# Shaping a minibinder for RimM

How does a small protein grip a surface that mixes charged groups with oily ones? Covering hydrocarbon is usually favourable, but a polar group stripped of water needs a new partner. The target posing this problem is ribosome maturation factor RimM from Micrococcaceae.

Target sequence: MRLQVARIGKPHGIRGEVTVQVLTDVPDDRFAPGEVLHVIDGPVKTLTVTKSRWNKTILLVDFAEIKDRNMAETFRQARLEIEVTGEEESASDEWYEHELLDLKVIHDGKQVGVITALRTNPAQDLLVFKDLNGEEVYLPFVDEFVPDVDPEAGTVTITPPAGLLELNQGEEEK

The starting binder has 70 residues: QEIKFRRKKPTEENIKKWLKKLYELLPEIIEEDGGGGEEDEEKAIEKFKILLEAFLFLLIAWIKNKEEEQ

Modelled complex:
């Protein structure tokens, strides 16, 4: 399967260097010299990293195939992906977002929504689901609120504090 | 995306980071009595509300963990 590791942003300078939005936990491995990345929504099928460097929090990458600023402009918003082998054990207590998307959210034995996203946050990752009324609910991804995650059954079980979900939905008839 | 998620217990450090983030947003809301107009105020309030609601959930989880440690 393929996983996205970046999205190409603006050209930097005149030699073809680009900024990238980093979408991987291991950017120093994925953007090391010699790495070959698949290109989605771009003018070529692959890009080969020749150099990467951090400018504070911004990752700048040179690719062998991008030789000047005019060419770099053609890659704006292109997505970069890698091929991932499926040999890893799936029994770990961690998941990619795509493994959790569209799972049924179960509360007190009843479906209360469907997972729409996982949000990264330096303080705490958040589970996002759309409830039966179409409202988005943000729940901290912690054992106490999410005691069971079962992708094979297609479900995620939640135990949020009583009443707190209703605060996100606003008042209706009371 | 090549990012993995796991259930993590909230820590005091995480709570402090989130609270500091909320505190940094207050000046934008309070001192914007016309700086960016009504649309900028409404967006800032909505952003603050979302972060505050997430913080309340996080704080509750942290309190329950502290009680269980007793």

All structures and binding effects here are model predictions, not experimental findings. Each candidate alters the parent, the best design so far, and its changes carry forward only if it replaces that parent.

## Lys4Gly, Arg6Met, Arg7Tyr and Lys17Leu

The starting binder cannot be placed reliably on RimM, so its contacts are unknown. How does removing these positive charges from its opening loop and first helix affect the predicted thermodynamic favourability of binding?

It goes down. The candidate's position is also uncertain, so contacts cannot explain why.

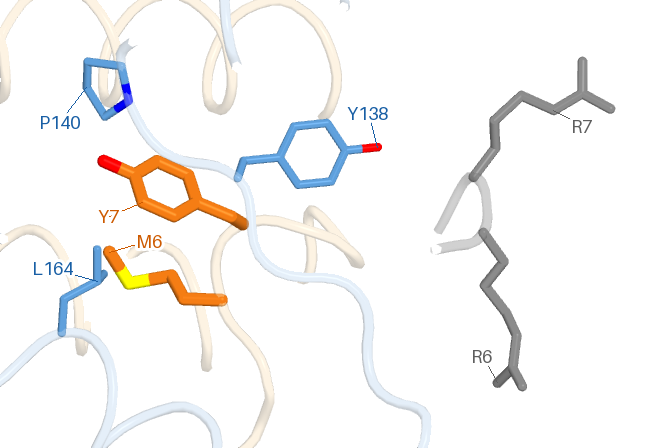
Arg7Tyr and Arg6Met near target Tyr138, Pro140 and Leu164, with the old binder overlaid on the new pose, old side chains gray, new ones orange and target residues blue. Dashes in these pictures mark polar contacts in a single prediction; some don't hold up in repeat predictions, and the text doesn't count them.

## Gln1Glu, Ile3Met, Arg7Tyr and Phe57Ile

These changes span the opening loop and second helix, where no partners are established. Are they expected to make the binder stickier?

No, it is predicted to be less sticky, again with no dependable placement.

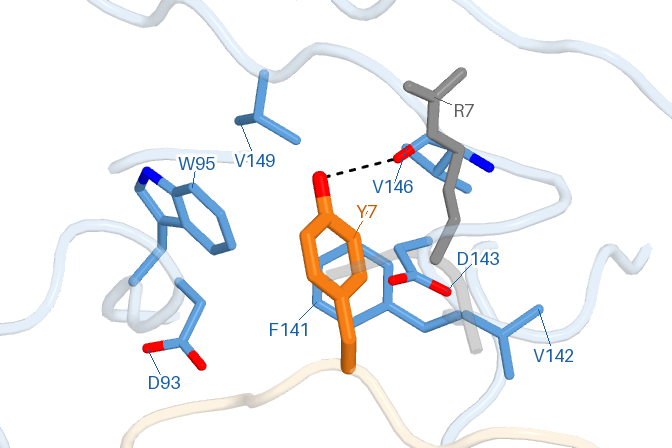
Arg7Tyr near target Asp93, Trp95 and Asp143, with the old binder overlaid on the new pose.

## Gln1Arg, Glu2Arg, Lys4Arg and Ile60Val

Here the unplaced loop gains positive charge, and a second-helix side chain shrinks. Is it true that predicted binding would be unaffected?

No, it would drop. Where the arginines sit remains unresolved.

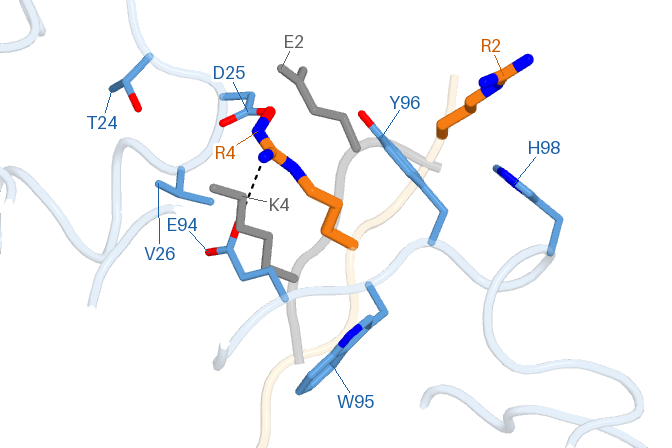
Glu2Arg and Lys4Arg near target Asp25, Glu94 and Tyr96.

## Ile3Phe and Glu24Arg

Neither residue has known partners. How do an aromatic ring in the loop and a charge reversal in the first helix affect the computed favourability of binding?

It is essentially unaffected. No clear interface emerges, and the starting design remains the parent.

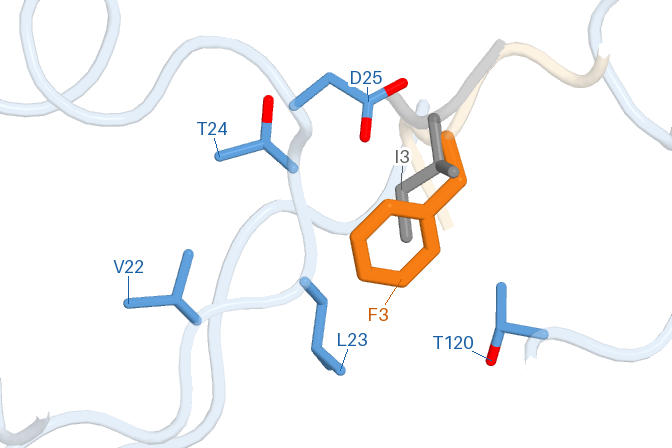
Ile3Phe near target Leu23, Thr24 and Asp25.

## Phe5Glu, Arg6Val, Arg7Trp and Lys64Asn

This candidate rewrites the loop's middle and neutralises a second-helix lysine, all without known contacts. Is it predicted to be stickier?

No, less sticky, and its placement is too doubtful to suggest a cause.

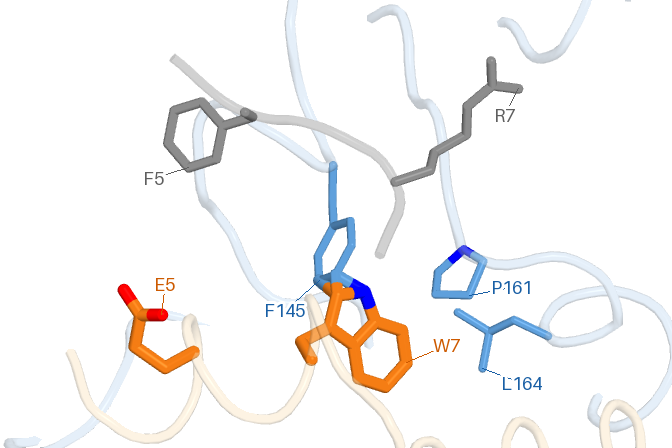
Arg7Trp and Phe5Glu near target Phe145, Pro161 and Leu164, with the old binder overlaid on the new pose.

## Ile3Val, Glu53Asp, Phe57Met and Ala61Gln

Apart from Ile3 in the loop, these residues lie in the second helix, and none has a settled partner. Would modelled binding be unaffected?

No, it would rise, making this the parent. An interface now appears: Met57 nestles against target Pro140, Phe145, Pro161 and Leu164, while Gln61 meets target Glu144 and Phe145. Val3 touches target Asp25, and Asp53 makes no lasting contact. Flexible methionine may suit that oily patch, though its contribution is not isolated.

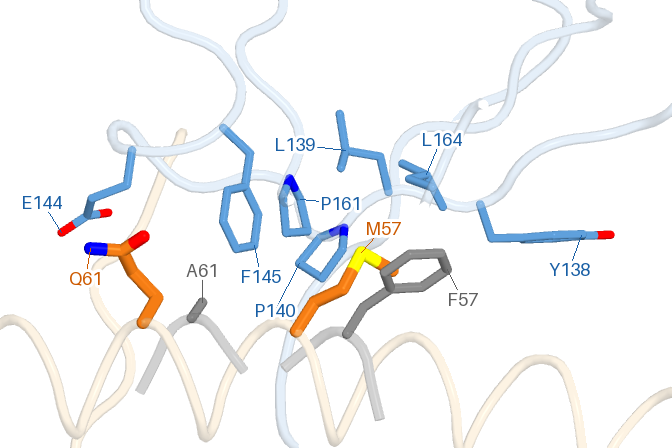
Phe57Met and Ala61Gln near target Pro140, Glu144, Phe145 and Leu164.

## Glu2Tyr, Pro10Ile and Asp40Glu

In the loop, Glu2 hydrogen-bonds to target Gln4 and Leu23 through Asp25, and forms a salt bridge with target Arg30. Pro10 grazes target Gln124 and Val142, while Asp40 has no steady partner. What happens to the predicted favourability of binding?

It goes up, and this becomes the parent. Tyr2 gives up that network and rests on target Tyr96, Ile10 lies against target Val142 and Glu144, and Glu40 stays unengaged. Binder Lys8 and Lys9 gain bonds to target Asp143, so a better fit further along the loop may outweigh the losses.

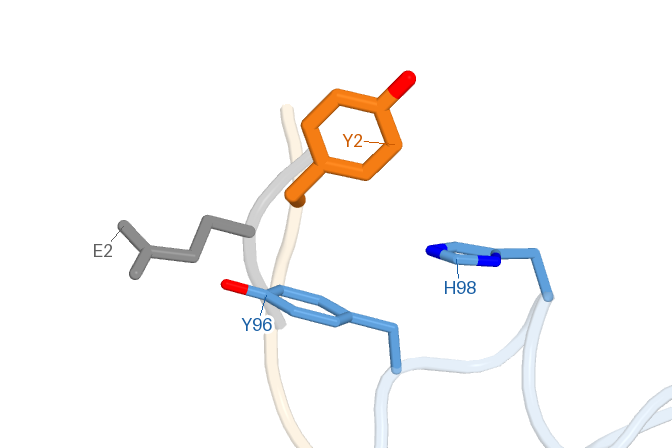
Glu2Tyr near target Tyr96 and His98, with the old binder overlaid on the new pose.

## Lys4Arg and Asn14Ser

Lys4 lies against target Ser90, Glu94, Trp95 and Tyr96. Asn14, in the first helix, only brushes target Ala123 and Gln124. Is the binder expected to get stickier?

Yes, far stickier in the model, and both changes are kept. Arg4 adds a salt bridge to target Glu94, and Ser14 hydrogen-bonds to target Gln124. Binder Phe5 gains target Phe141, while Lys8 engages target Ala123 and Asp125. Arginine's broad charged tip and serine's compact hydroxyl may both match their partners better.

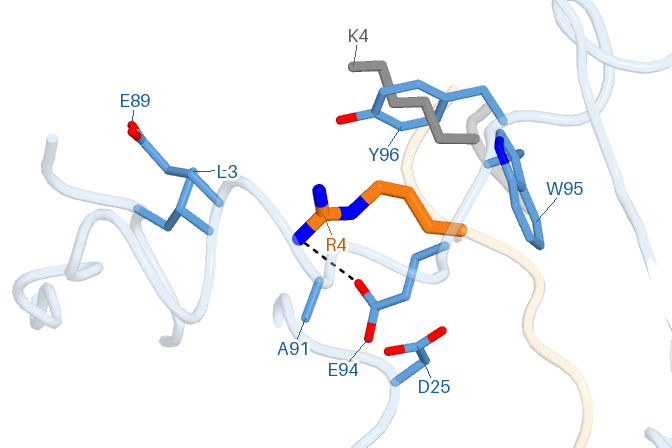
Lys4Arg near target Glu94, Trp95 and Tyr96.

## Lys17Leu, Glu41Tyr, Phe55Tyr and Leu58Ala

Lys17 touches target Ala123, and Leu58 covers target Gln124 and Pro140. Glu41 and Phe55 have no steady partners. Is it true that predicted binding would be unaffected?

No, it would drop sharply. Leu17 still touches Ala123 and neither tyrosine engages, but Ala58 merely skims target Phe145. Losing leucine's bulk plausibly loosens the second helix, and binder Trp18 also loses its hydrogen bond to target Gln124.

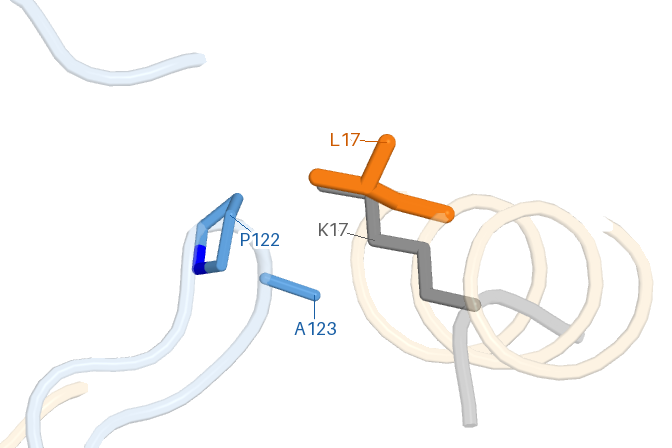
Lys17Leu near target Pro122 and Ala123.

## Val3Ile, Arg7Asp and Ser14Thr

Arg7 forms salt bridges with target Asp93 and Asp143 and hydrogen-bonds to the backbone of target Val146 and Pro147. Ser14 bonds to target Gln124, and Val3 grazes target Trp95 and Tyr96. How does the computed favourability of binding respond?

It falls steeply. The binder shifts, Asp7 bonds to target Gln124 instead, and Thr14 and Ile3 make only glancing contact. The acidic pocket that held arginine probably repels aspartate.

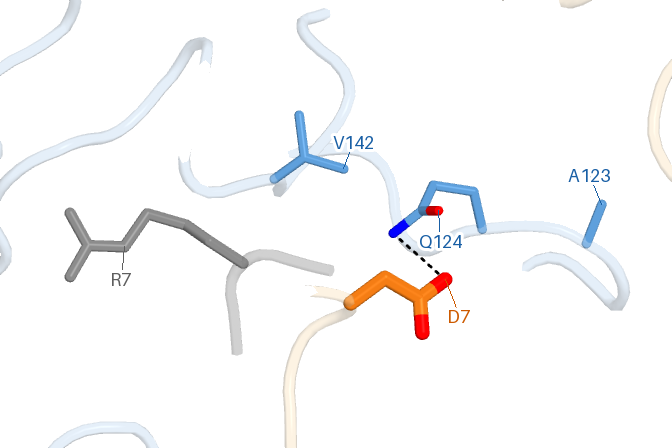
Arg7Asp near target Ala123, Gln124 and Val142, with the old binder overlaid on the new pose.

## Phe5Tyr, Lys8Thr and Ala54Leu

Phe5 sits among target Glu97, Leu118, Thr120, Asp125 and Phe141. Lys8 bonds to target Ala123, Asp125 and Phe141, and Ala54 touches target Leu126. Is a stickier binder predicted?

No, a much less sticky one. Tyr5 loses Thr120, and Thr8 makes only backbone bonds. Leu54 reaches target Tyr138 and Pro140, but binder Met57 loses Pro140 and Phe145, suggesting that the larger side chain crowds its neighbour.

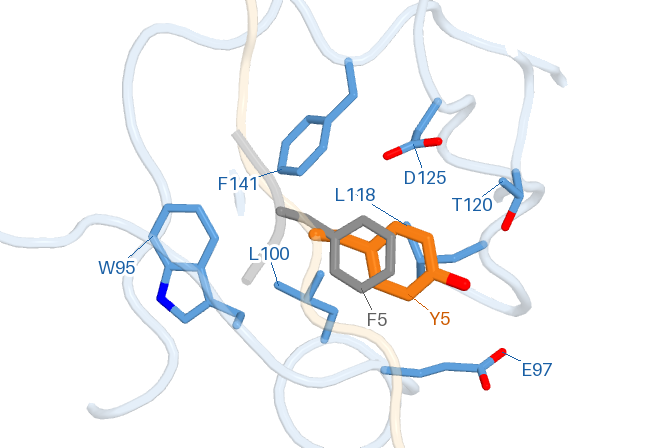
Phe5Tyr near target Glu97, Leu118, Thr120 and Phe141.

## Arg6Pro, Ser14Lys, Ile50Val and Met57Leu

Arg6 touches target Val26 and Glu94, Ser14 bonds to target Gln124, Ile50 meets target Tyr138, and Met57 occupies its oily patch. Would modelled binding be unaffected?

No, it would drop greatly, and the binder can no longer be placed reliably. Proline may distort the loop, or leucine may fit less well than methionine, but no contacts settle the matter.

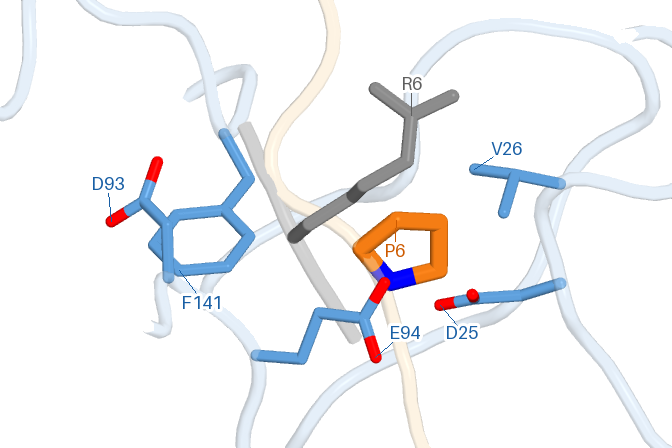
Arg6Pro near target Val26, Asp93 and Glu94, with the candidate overlaid on the parent's pose.

## Lys8Thr, Lys9Arg, Leu19Ile and Ala54Leu

Lys8 pairs with target Asp125, Lys9 makes a backbone bond to target Gln124, and Ala54 touches target Leu126. Leu19 has no steady partner. How is the predicted favourability of binding affected?

It goes down markedly. Thr8 bonds to target Gln124, while binder Ser14 and Trp18 lose their bonds to it. Arg9 only brushes the target, Ile19 stays unengaged, and Leu54 again spreads onto target Tyr138 and Pro140. Lys8Thr and Ala54Leu have now lost twice together, so either could be responsible.

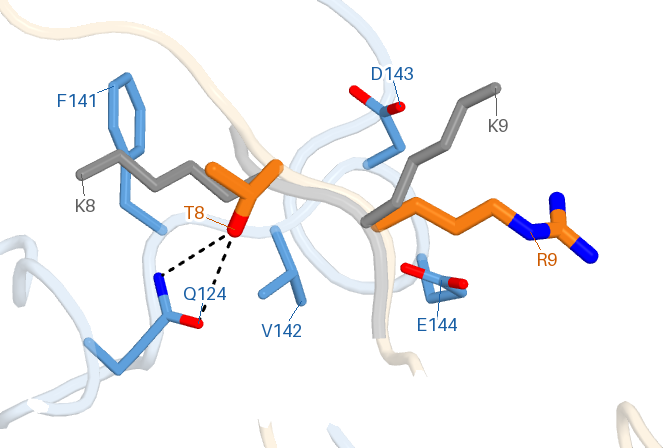
Lys8Thr and Lys9Arg near target Gln124, Phe141 and Asp143, with the old binder overlaid on the new pose.

## Val3Leu, Arg4Ile, Arg6Trp and Met57Val

Val3 grazes target Trp95 and Tyr96, both arginines contact target Glu94, and Met57 lies against target Phe145. Should we expect a stickier binder?

No, it is predicted to be far less sticky, with no trustworthy placement. Removing positive charge beside Glu94 and shortening residue 57 are both plausible causes.

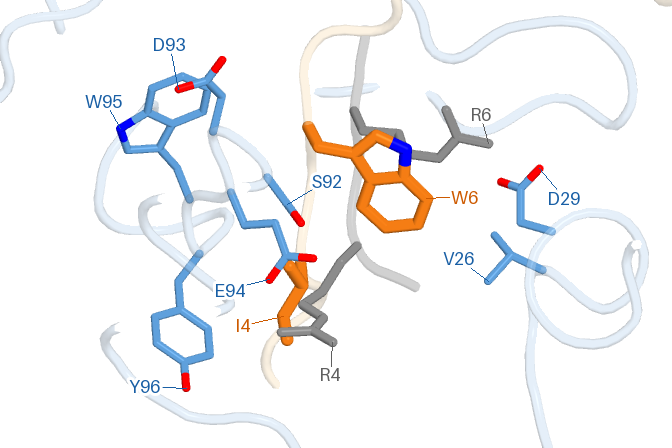
Arg6Trp and Arg4Ile near target Asp93, Glu94 and Tyr96.

## Phe5Trp, Arg6Leu and Lys17Glu

Phe5 rests against target Leu118 and Phe141, Arg6 against target Val26 and Glu94, and Lys17 against target Ala123. Is it true that computed binding would be unaffected?

No, it would drop a long way. Trp5 reaches target Tyr96 and Leu100 but loses Phe141, Leu6 lies against target Asp93 and Glu94, and Glu17 hardly meets Ala123. Binder Lys8 and Lys9 lose bonds too, so the larger ring or lost positive charge may unseat the loop.

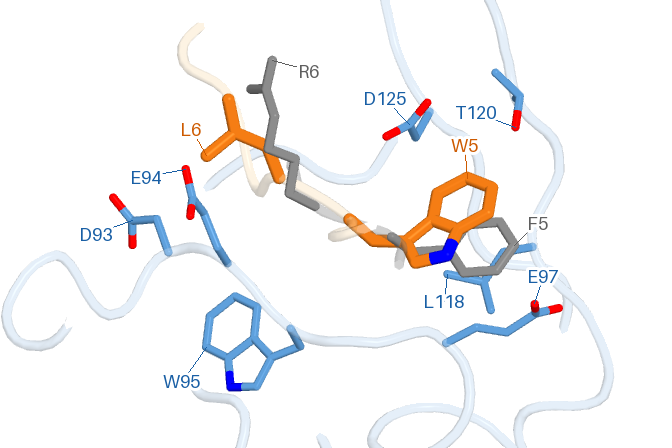
Phe5Trp and Arg6Leu near target Glu94, Trp95 and Leu118.

## Arg7Lys and Glu28Met

Arg7 bridges target Asp93 and Asp143, while Glu28, in the first helix, has no steady partner. What happens to the predicted favourability of binding?

It is about the same, and the parent stays. Lys7 keeps its bonds to target Asp143 and Val146 but loses Asp93 and Pro147, and Met28 remains unengaged. A long, positive side chain seems sufficient here.

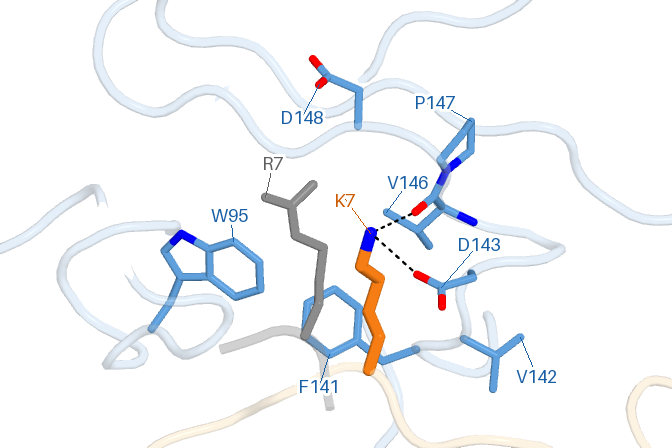
Arg7Lys near target Phe141, Asp143 and Val146.

## Arg4Lys, Ile10Met and Leu51Phe

Arg4 pairs with target Glu94, Ile10 rests on target Val142, and Leu51 skims target Asn121 and Leu126. Is this candidate expected to be stickier?

No, far less sticky in the model. Lys4 loses the salt bridge, Met10 moves to target Glu144, and Phe51 presses on Asn121. Binder Lys9 and Ser14 also release target Gln124. This is consistent with arginine helping at position 4, without isolating it.

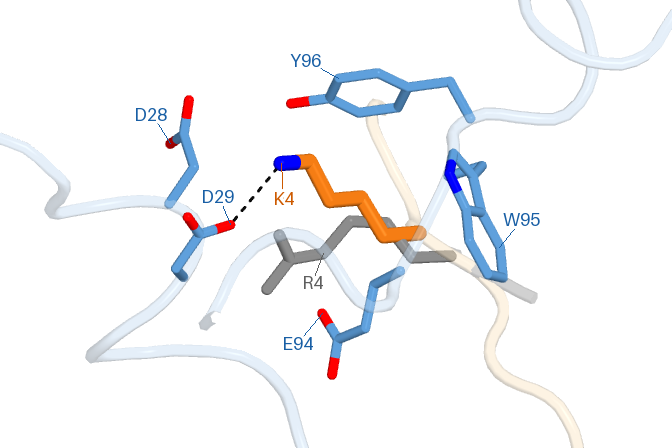
Arg4Lys near target Glu94, Trp95 and Tyr96, with the old binder overlaid on the new pose.

## Gln1Ser, Lys17Leu, Pro27Asp and Lys47Asp

Gln1 grazes target Tyr96, and Lys17 touches target Ala123. Pro27 and Lys47 have no steady partners. Would predicted binding be unaffected?

No, it would rise, and these changes are kept. Asp47, in the second helix, forms a salt bridge with target Arg119, and Leu17 settles on target Pro33. Ser1 and Asp27 stay unengaged. The new charge pair is a plausible contributor, while Lys17Leu also appeared in losing candidates, so its value is unclear.

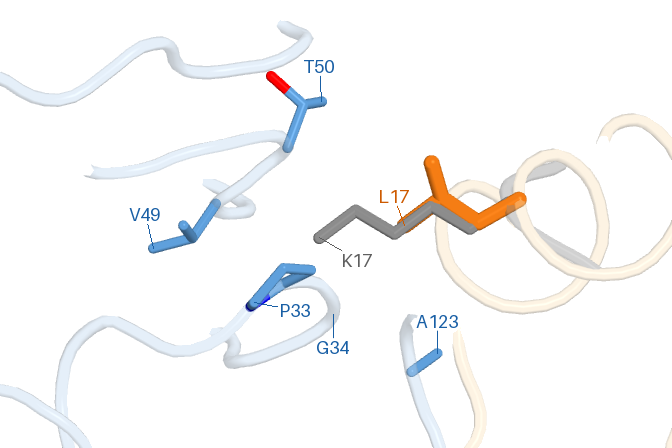
Lys17Leu near target Pro33, Gly34 and Ala123, with the old binder overlaid on the new pose.

## What RimM wants from a binder

That candidate is the best overall, predicted to bind far better than the start and through a confidently modelled interface.

Its sequence is: SYVRFRRKKITEESIKLWLKKLYELLDEIIEEDGGGGEEEEEKAIEDFKILLDAFLMLLIQWIKNKEEEQ

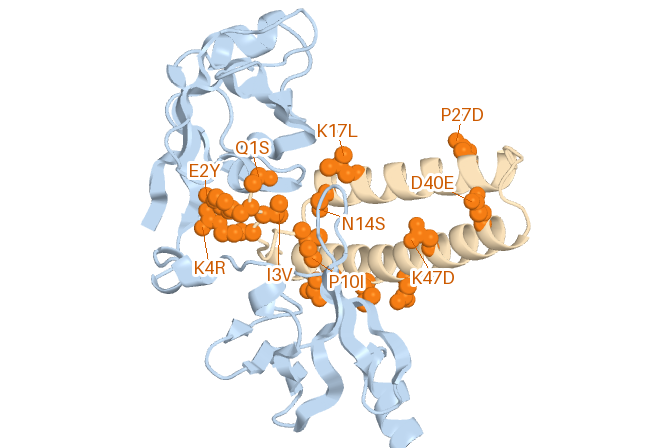
The final complex, with the target pale blue, the binder pale orange and side chains that differ from the start as orange spheres.

The predictions favour a positively charged opening loop. Binder Arg4 and Arg6 pair with target Glu94, and position 7 takes arginine or lysine beside target Asp143. Phe5 fits against target Leu118 and Phe141, Lys8 and Lys9 supply hydrogen bonds involving backbone groups, and Ile10 covers target Val142.

In the first helix, they favour small, polar Ser14, which shares target Gln124 with Trp18. In the second, they favour acidic Asp47 opposite target Arg119, small Ala54 against target Leu126, and hydrophobic Met57 and Leu58 around target Pro140. Gln61 borders that patch at target Glu144 and Phe145.

They argue against stripping or reversing the loop's positive charge, enlarging residues 5 or 54, putting branched side chains at 57, and shrinking 58. Because every candidate combined changes, these preferences for individual positions remain inferences.